# Minibinder edits against a Corynebacterium excisionase-family protein

The target is a DNA binding domain-containing protein of the excisionase family, from Corynebacterium.

Target sequence: MATTVAPEIELTQKIQEQADHVVSSNRSVHDLTHGAIPHELANVIETVLRAAANGETITLSRLPEVLTTTEAARQLGISRPTLMRKIKKGEIDSFKVGTHTRIKAEAVFDYRRKRHTEAKKAFEEMRLLDDDIFD

Starting binder: MRIKLRHPNKNFLKMFSPEQLEVFNRNAKGETPHMEGDQIIYSTELENVKVVREYKGFVFIKFKGEKAVLPFDKDQVEVEFL

Predicted complex (target, then binder):
């Protein structure tokens, strides 16, 4: 019955200029706050600042605790068939609600962190095997 | 060289550190939407790049003049060489 409407925030030219000034400082939000803001939240703030600096429209939304396969695939930036293959391989936890496959948002974030770690590990392994890469 | 990234959305950017994201944003400009079947796929062109290596499901790419090496997850982006 009652509908909750999220507040809208409009980026003025002044705010865009302020965001551009911060982004141009070459310091991450995590560093600017001396680590007081955890990396994942700091990255969200940084995304907002960069969008503001570019004059882009920003939309923030709450992610439901439980996602459909379509929503989970979108959040991971992969195709739904790719998501389904990863579920079959046990790489992403899922569960059933009736006949429908559902994924906890926690599982999506866990998988994203895993891939992030895997990228860093792959980079370091590559670096150790071939120093020529970094000239 | 020139490459084209095909991707369903911008969530591949979440792999990047703040430094890597800054490098990407300063060197890659604009997205071009395309209809593929009944879904929208985006194309982003990168110029003046070197593919450092494909390794363990990632493509590592470096822009000329930039120190940072950027990881692209092959599950998130399709890389097409131009």

All structures and binding effects here come from computation, not measurement.

## Lys10Glu

Lys10Glu is predicted to improve binding over the starting design. The binder's loop lysine has no stable partner, whereas glutamate forms a salt bridge with target Arg74. Matching that positive charge seems to outweigh the hydrogen bonds lost to target Gln75 and His116. This variant becomes the current lead.

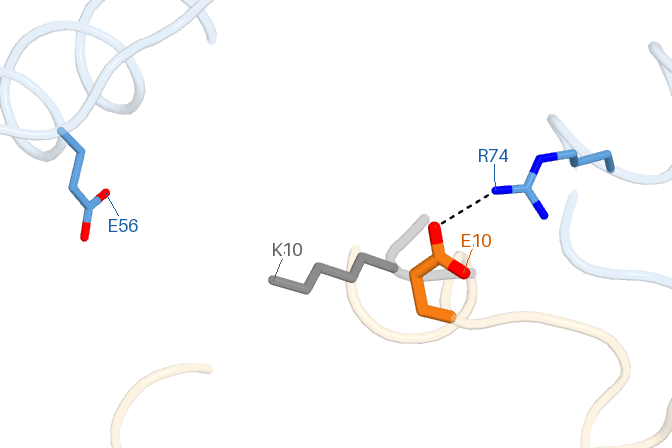
Lys10Glu with target Glu56 and Arg74, showing the old side chain in gray, the new one in orange and target residues in blue. Throughout, dashed lines are the polar contacts of just the one model drawn; the discussion ignores those that don't recur across predictions.

## Met15Ile + Pro18Ala

Two helix edits, Met15Ile + Pro18Ala, weaken predicted binding. Isoleucine keeps methionine's contact with target His116 but trades Arg115 for Ala119. Alanine gives up proline's faint contact with target Glu46 and Arg50, and the binder's salt bridge to Arg50 also goes. Either edit could be responsible, and neither is kept.

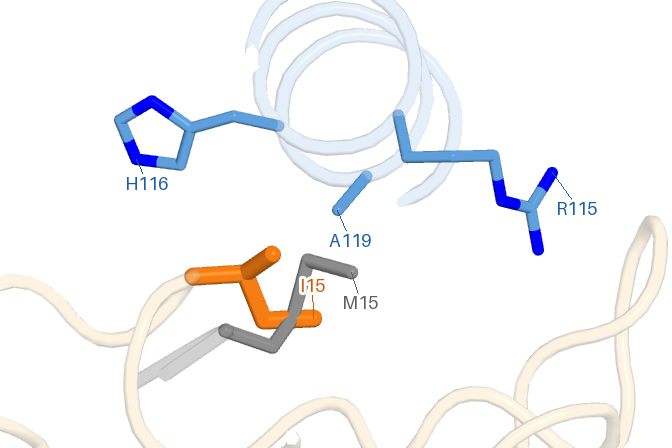
Met15Ile with target Arg115, His116 and Ala119.

## Met15Asp + Gln76Asp

The Met15Asp + Gln76Asp variant is expected to bind far more weakly than the current lead. In the lead, binder Met15 rests against target Arg115 and His116, while binder Gln76 hydrogen-bonds to the backbone of target Leu76. The variant cannot be placed reliably, so its contacts are unknown. Burying new charges may be costly.

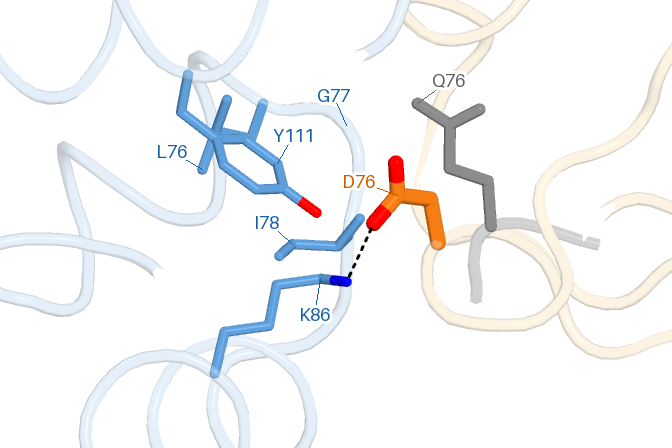
Gln76Asp with target Leu76, Gly77, Ile78, Lys86 and Tyr111.

## Val51Ala

Val51Ala is predicted to improve binding. Valine, in the binder's fourth strand, makes no lasting contact, but alanine sits against target Phe134. Nearby, binder Arg53 gains target Ile133 and Phe134, while binder Val52 leaves target Met126. The smaller side chain may let the target's hydrophobic tail settle closer. Ala51 joins Glu10 in the current lead.

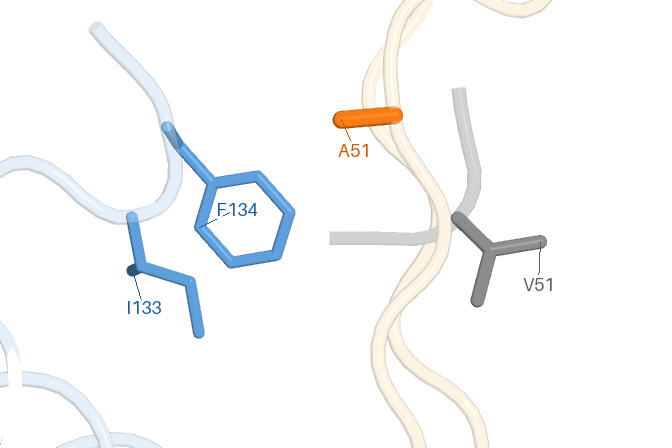
Val51Ala with target Ile133 and Phe134, the old binder overlaid on the new pose.

## Phe12Tyr

Phe12Tyr, in the binder's first helix, weakens modelled binding. Phenylalanine grazes target Gly77, while tyrosine finds no steady partner. Hydrogen bonds to target Arg74 and Gln75 disappear as another forms to Ile78, suggesting that the added hydroxyl shifts this region unfavorably. Phe12 stays.

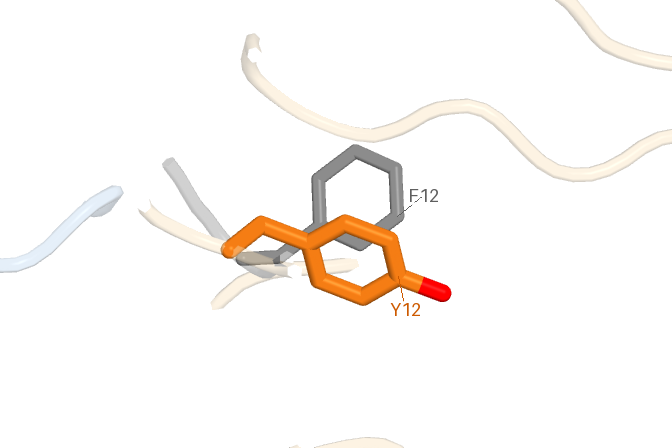
Phe12Tyr, with no target residue near enough to draw.

## Met15Asn

The Met15Asn variant is predicted to bind about as well as the current lead, which stays in place. Asparagine keeps target His116, loses Arg115 and gains packing and a backbone hydrogen bond at Arg112. These new contacts may compensate for the smaller hydrophobic surface.

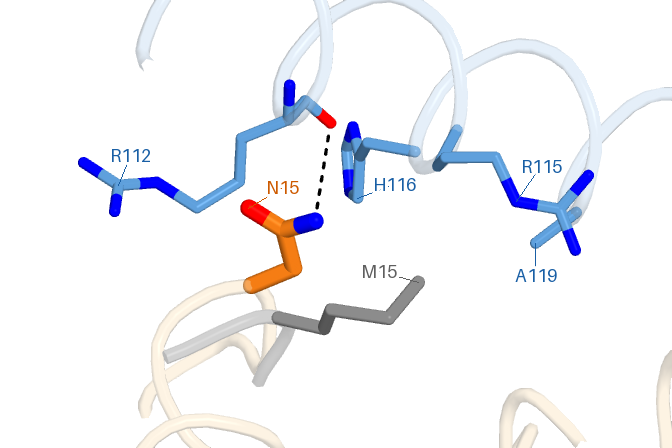
Met15Asn with target Arg112, Arg115, His116 and Ala119.

## Glu22Gln

Glu22Gln makes little difference to computed binding and is not kept. Removing this charge from the binder's second helix breaks a salt bridge with target Arg50, so that pairing appears dispensable.

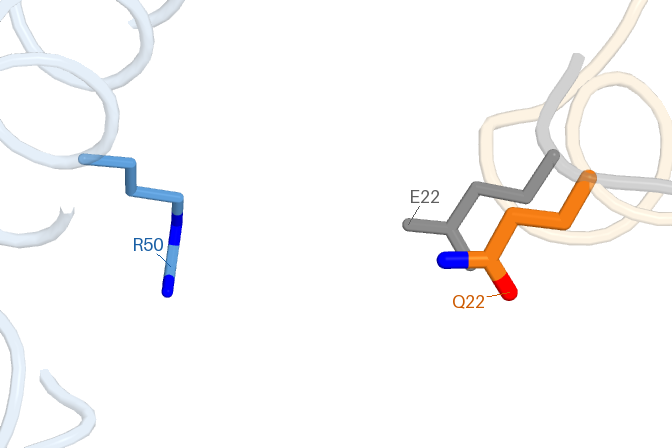
Glu22Gln with target Arg50.

## Phe60Asn

Phe60Asn, in the binder's fifth strand, leaves predicted binding much as it is. Asparagine loses target Ala122 but still meets Phe123, Met126 and Phe134. An aromatic ring seems unnecessary here despite the hydrophobic surroundings. The current lead retains Phe60.

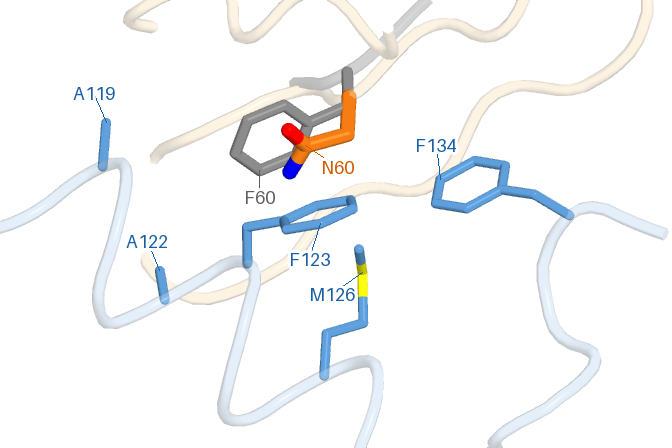
Phe60Asn with target Ala119, Ala122, Phe123, Met126 and Phe134.

## Phe60Leu + Asp73Ser

The Phe60Leu + Asp73Ser variant is a weaker predicted binder than the current lead. Leucine loses target Ala122 and Phe123. In the sixth strand, serine replaces aspartate's salt bridge to target Arg115 with a hydrogen bond. Since binder position 60 tolerates asparagine, the lost charge is a plausible cause, though neither edit is tested alone.

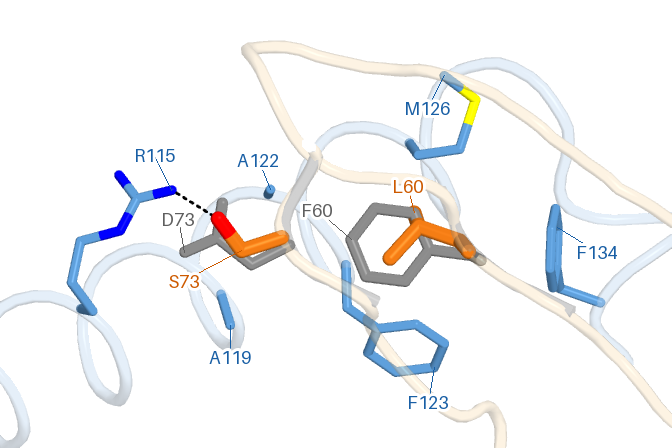
Phe60Leu + Asp73Ser with target residues including Arg115, Phe123, Met126 and Phe134.

## Lys14Ser + Lys62Ile

Lys14Ser + Lys62Ile is predicted to impair binding and is dropped. Serine in the first helix removes a positive charge near target Arg112, but also a hydrogen bond to Gln75. In the fifth strand, isoleucine contacts target Ile133 instead of Phe134, which also loses binder Ala51. Together these losses may outweigh any relief from repulsion.

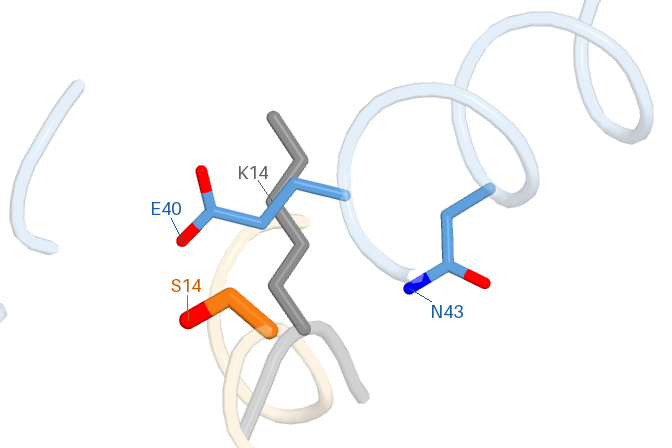
Lys14Ser with target Glu40 and Asn43, the old binder overlaid on the new pose.

## Glu22Phe

The aromatic edit Glu22Phe leaves modelled binding about level and is not adopted. The salt bridge to target Arg50 gives way to a glancing contact, again suggesting that this charge pair contributes little.

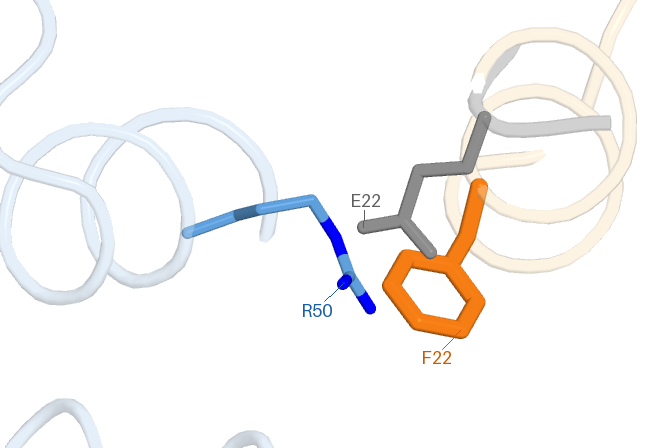
Glu22Phe with target Arg50.

## Pro18Met + Phe60Tyr

The Pro18Met + Phe60Tyr variant roughly matches the current lead in predicted binding. Methionine loses proline's packing against target Glu46 and Arg50. Tyrosine preserves the ring's contacts and adds hydrogen bonds to the target backbone at Ala119 and Phe123. The edits may cancel out or both be neutral, and neither is kept.

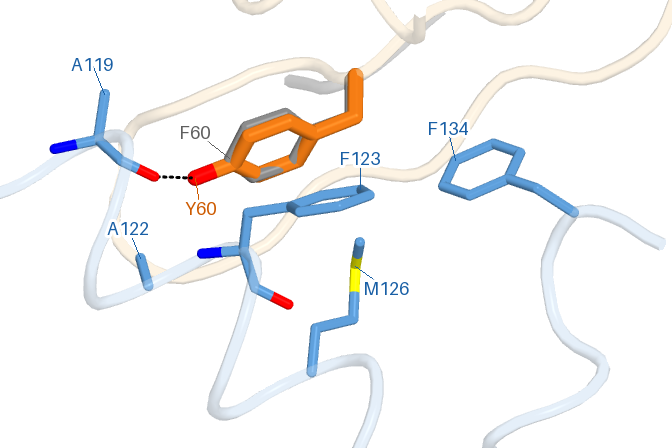
Phe60Tyr with target Ala119, Ala122, Phe123, Met126 and Phe134.

## Pro18Asn

Pro18Asn is expected to make little difference to binding. Asparagine stays against target Arg50 but loses Glu46, a contact that seems to matter little. Pro18 remains.

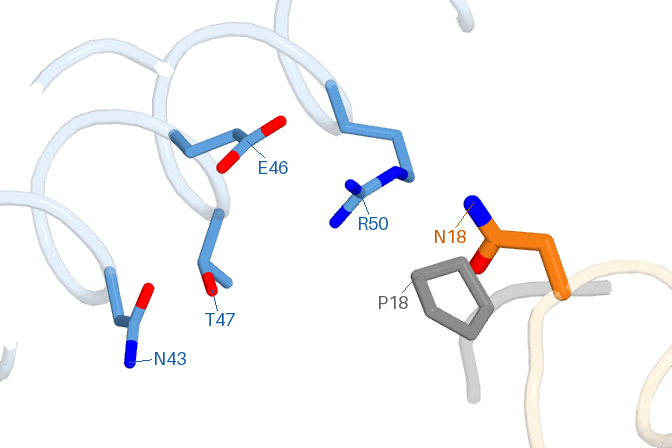
Pro18Asn with target Asn43, Glu46, Thr47 and Arg50.

## Phe12Ile

The aliphatic edit Phe12Ile leaves computed binding about the same and is not carried forward. Isoleucine lies more fully against target Gly77, and binder Glu10 regains a lapsed salt bridge to target Arg74, while a hydrogen bond to target Gln75 goes. Given the tyrosine result, this position may prefer a nonpolar side chain.

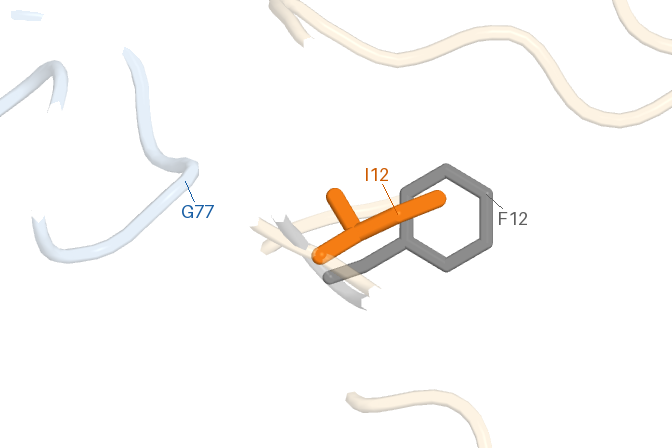
Phe12Ile with target Gly77.

## Lys50Arg + Phe58Leu

The Lys50Arg + Phe58Leu variant is predicted to bind far more weakly than the current lead. Binder Phe58, in the fifth strand, spans target Arg115, Glu118 and Ala119, while leucine reaches only Ala119. Arginine exchanges lysine's marginal contact with target Asp135 for a backbone hydrogen bond at Asp132, and binder Ala51 and Arg53 lose target Phe134. Poorer helix coverage, a displaced tail or both could explain the drop.

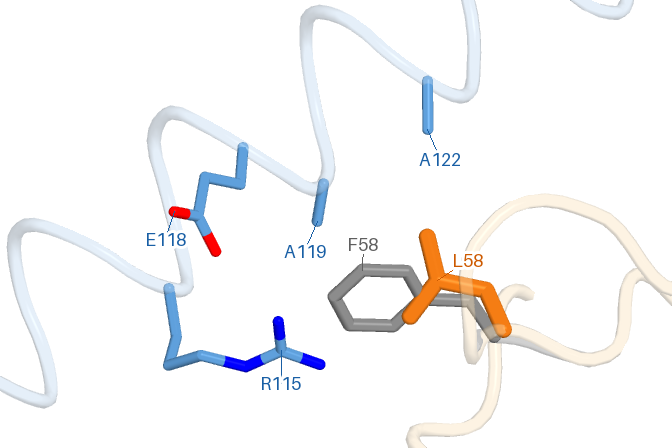
Phe58Leu with target Arg115, Glu118, Ala119 and Ala122.

## Pro18Gln

Pro18Gln has little effect on predicted binding and is set aside. Glutamine only brushes target Glu46 and loses proline's contact with Arg50, further suggesting that this patch is peripheral.

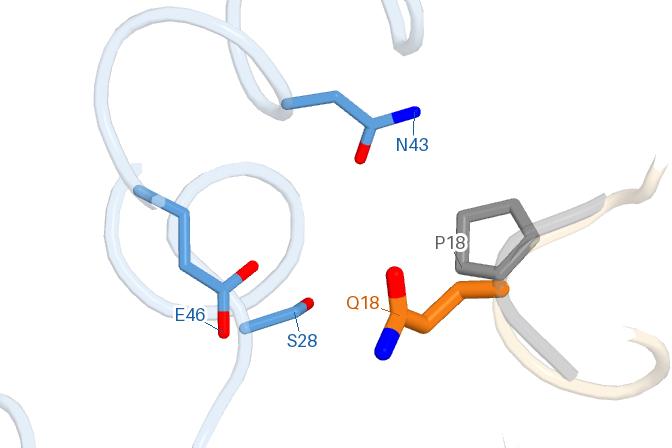
Pro18Gln with target Ser28, Asn43 and Glu46, the old binder overlaid on the new pose.

## Pro8Leu + Asn11Glu

A loop edit paired with a first-helix edit, Pro8Leu + Asn11Glu, strengthens predicted binding. Leucine keeps target Ile78 and adds Ser79. Glutamate gives up asparagine's hydrogen bond to the backbone of target Arg74, but lies along Gln75, Leu76 and Gly77 and forms a salt bridge with Arg112. Broader packing and charge pairing may both help, though their shares cannot be separated. Both edits enter the current lead.

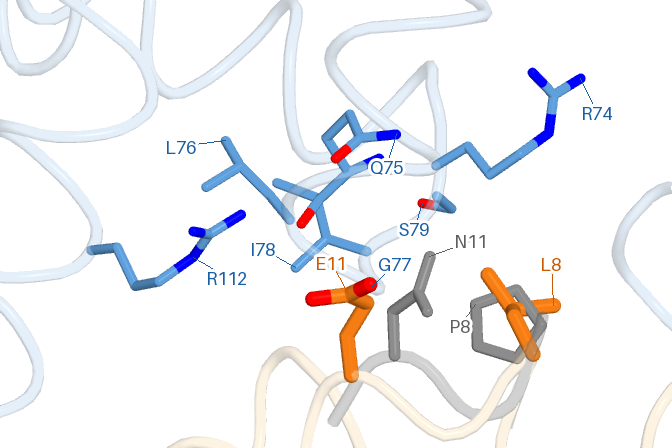
Pro8Leu + Asn11Glu with target Arg74 through Ser79 and Arg112.

## The final design

The best design carries Pro8Leu + Lys10Glu + Asn11Glu + Val51Ala and is predicted to bind far better than the starting binder.

Final sequence: MRIKLRHLNEEFLKMFSPEQLEVFNRNAKGETPHMEGDQIIYSTELENVKAVREYKGFVFIKFKGEKAVLPFDKDQVEVEFL

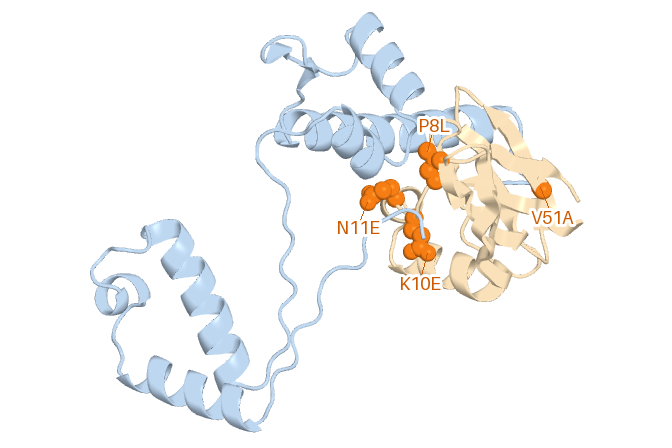
The final complex, with the target in pale blue, the binder in pale orange and changed side chains as orange spheres.

## What this target wants from a binder

The predictions favor acidic side chains facing the target's basic residues: binder Glu11 at target Arg112, binder Asp73 at target Arg115, and binder Asp75 at target Lys86 and Arg115. Glutamate is also preferred to lysine at binder position 10, although its salt bridge is absent from the final model.

They also favor broad packing along the target's last helical stretch and tail. Binder Tyr55, Phe58 and Phe60 cover the helix, while a small residue at binder position 51 joins Arg53, Lys62 and Val69 around target Phe134. At the target's Gly77 to Ser79 loop, the favored design has leucine at binder position 8 and a nonpolar residue at 12.

Binder positions 18, 22 and 60 appear fairly tolerant, and 15 accepts asparagine. The predictions argue against tyrosine at 12 and most strongly against Met15Asp + Gln76Asp and Lys50Arg + Phe58Leu. Preserving binder Phe58, Asp73, Gln76, Lys14 and Lys62 looks prudent, though that evidence comes only from paired edits.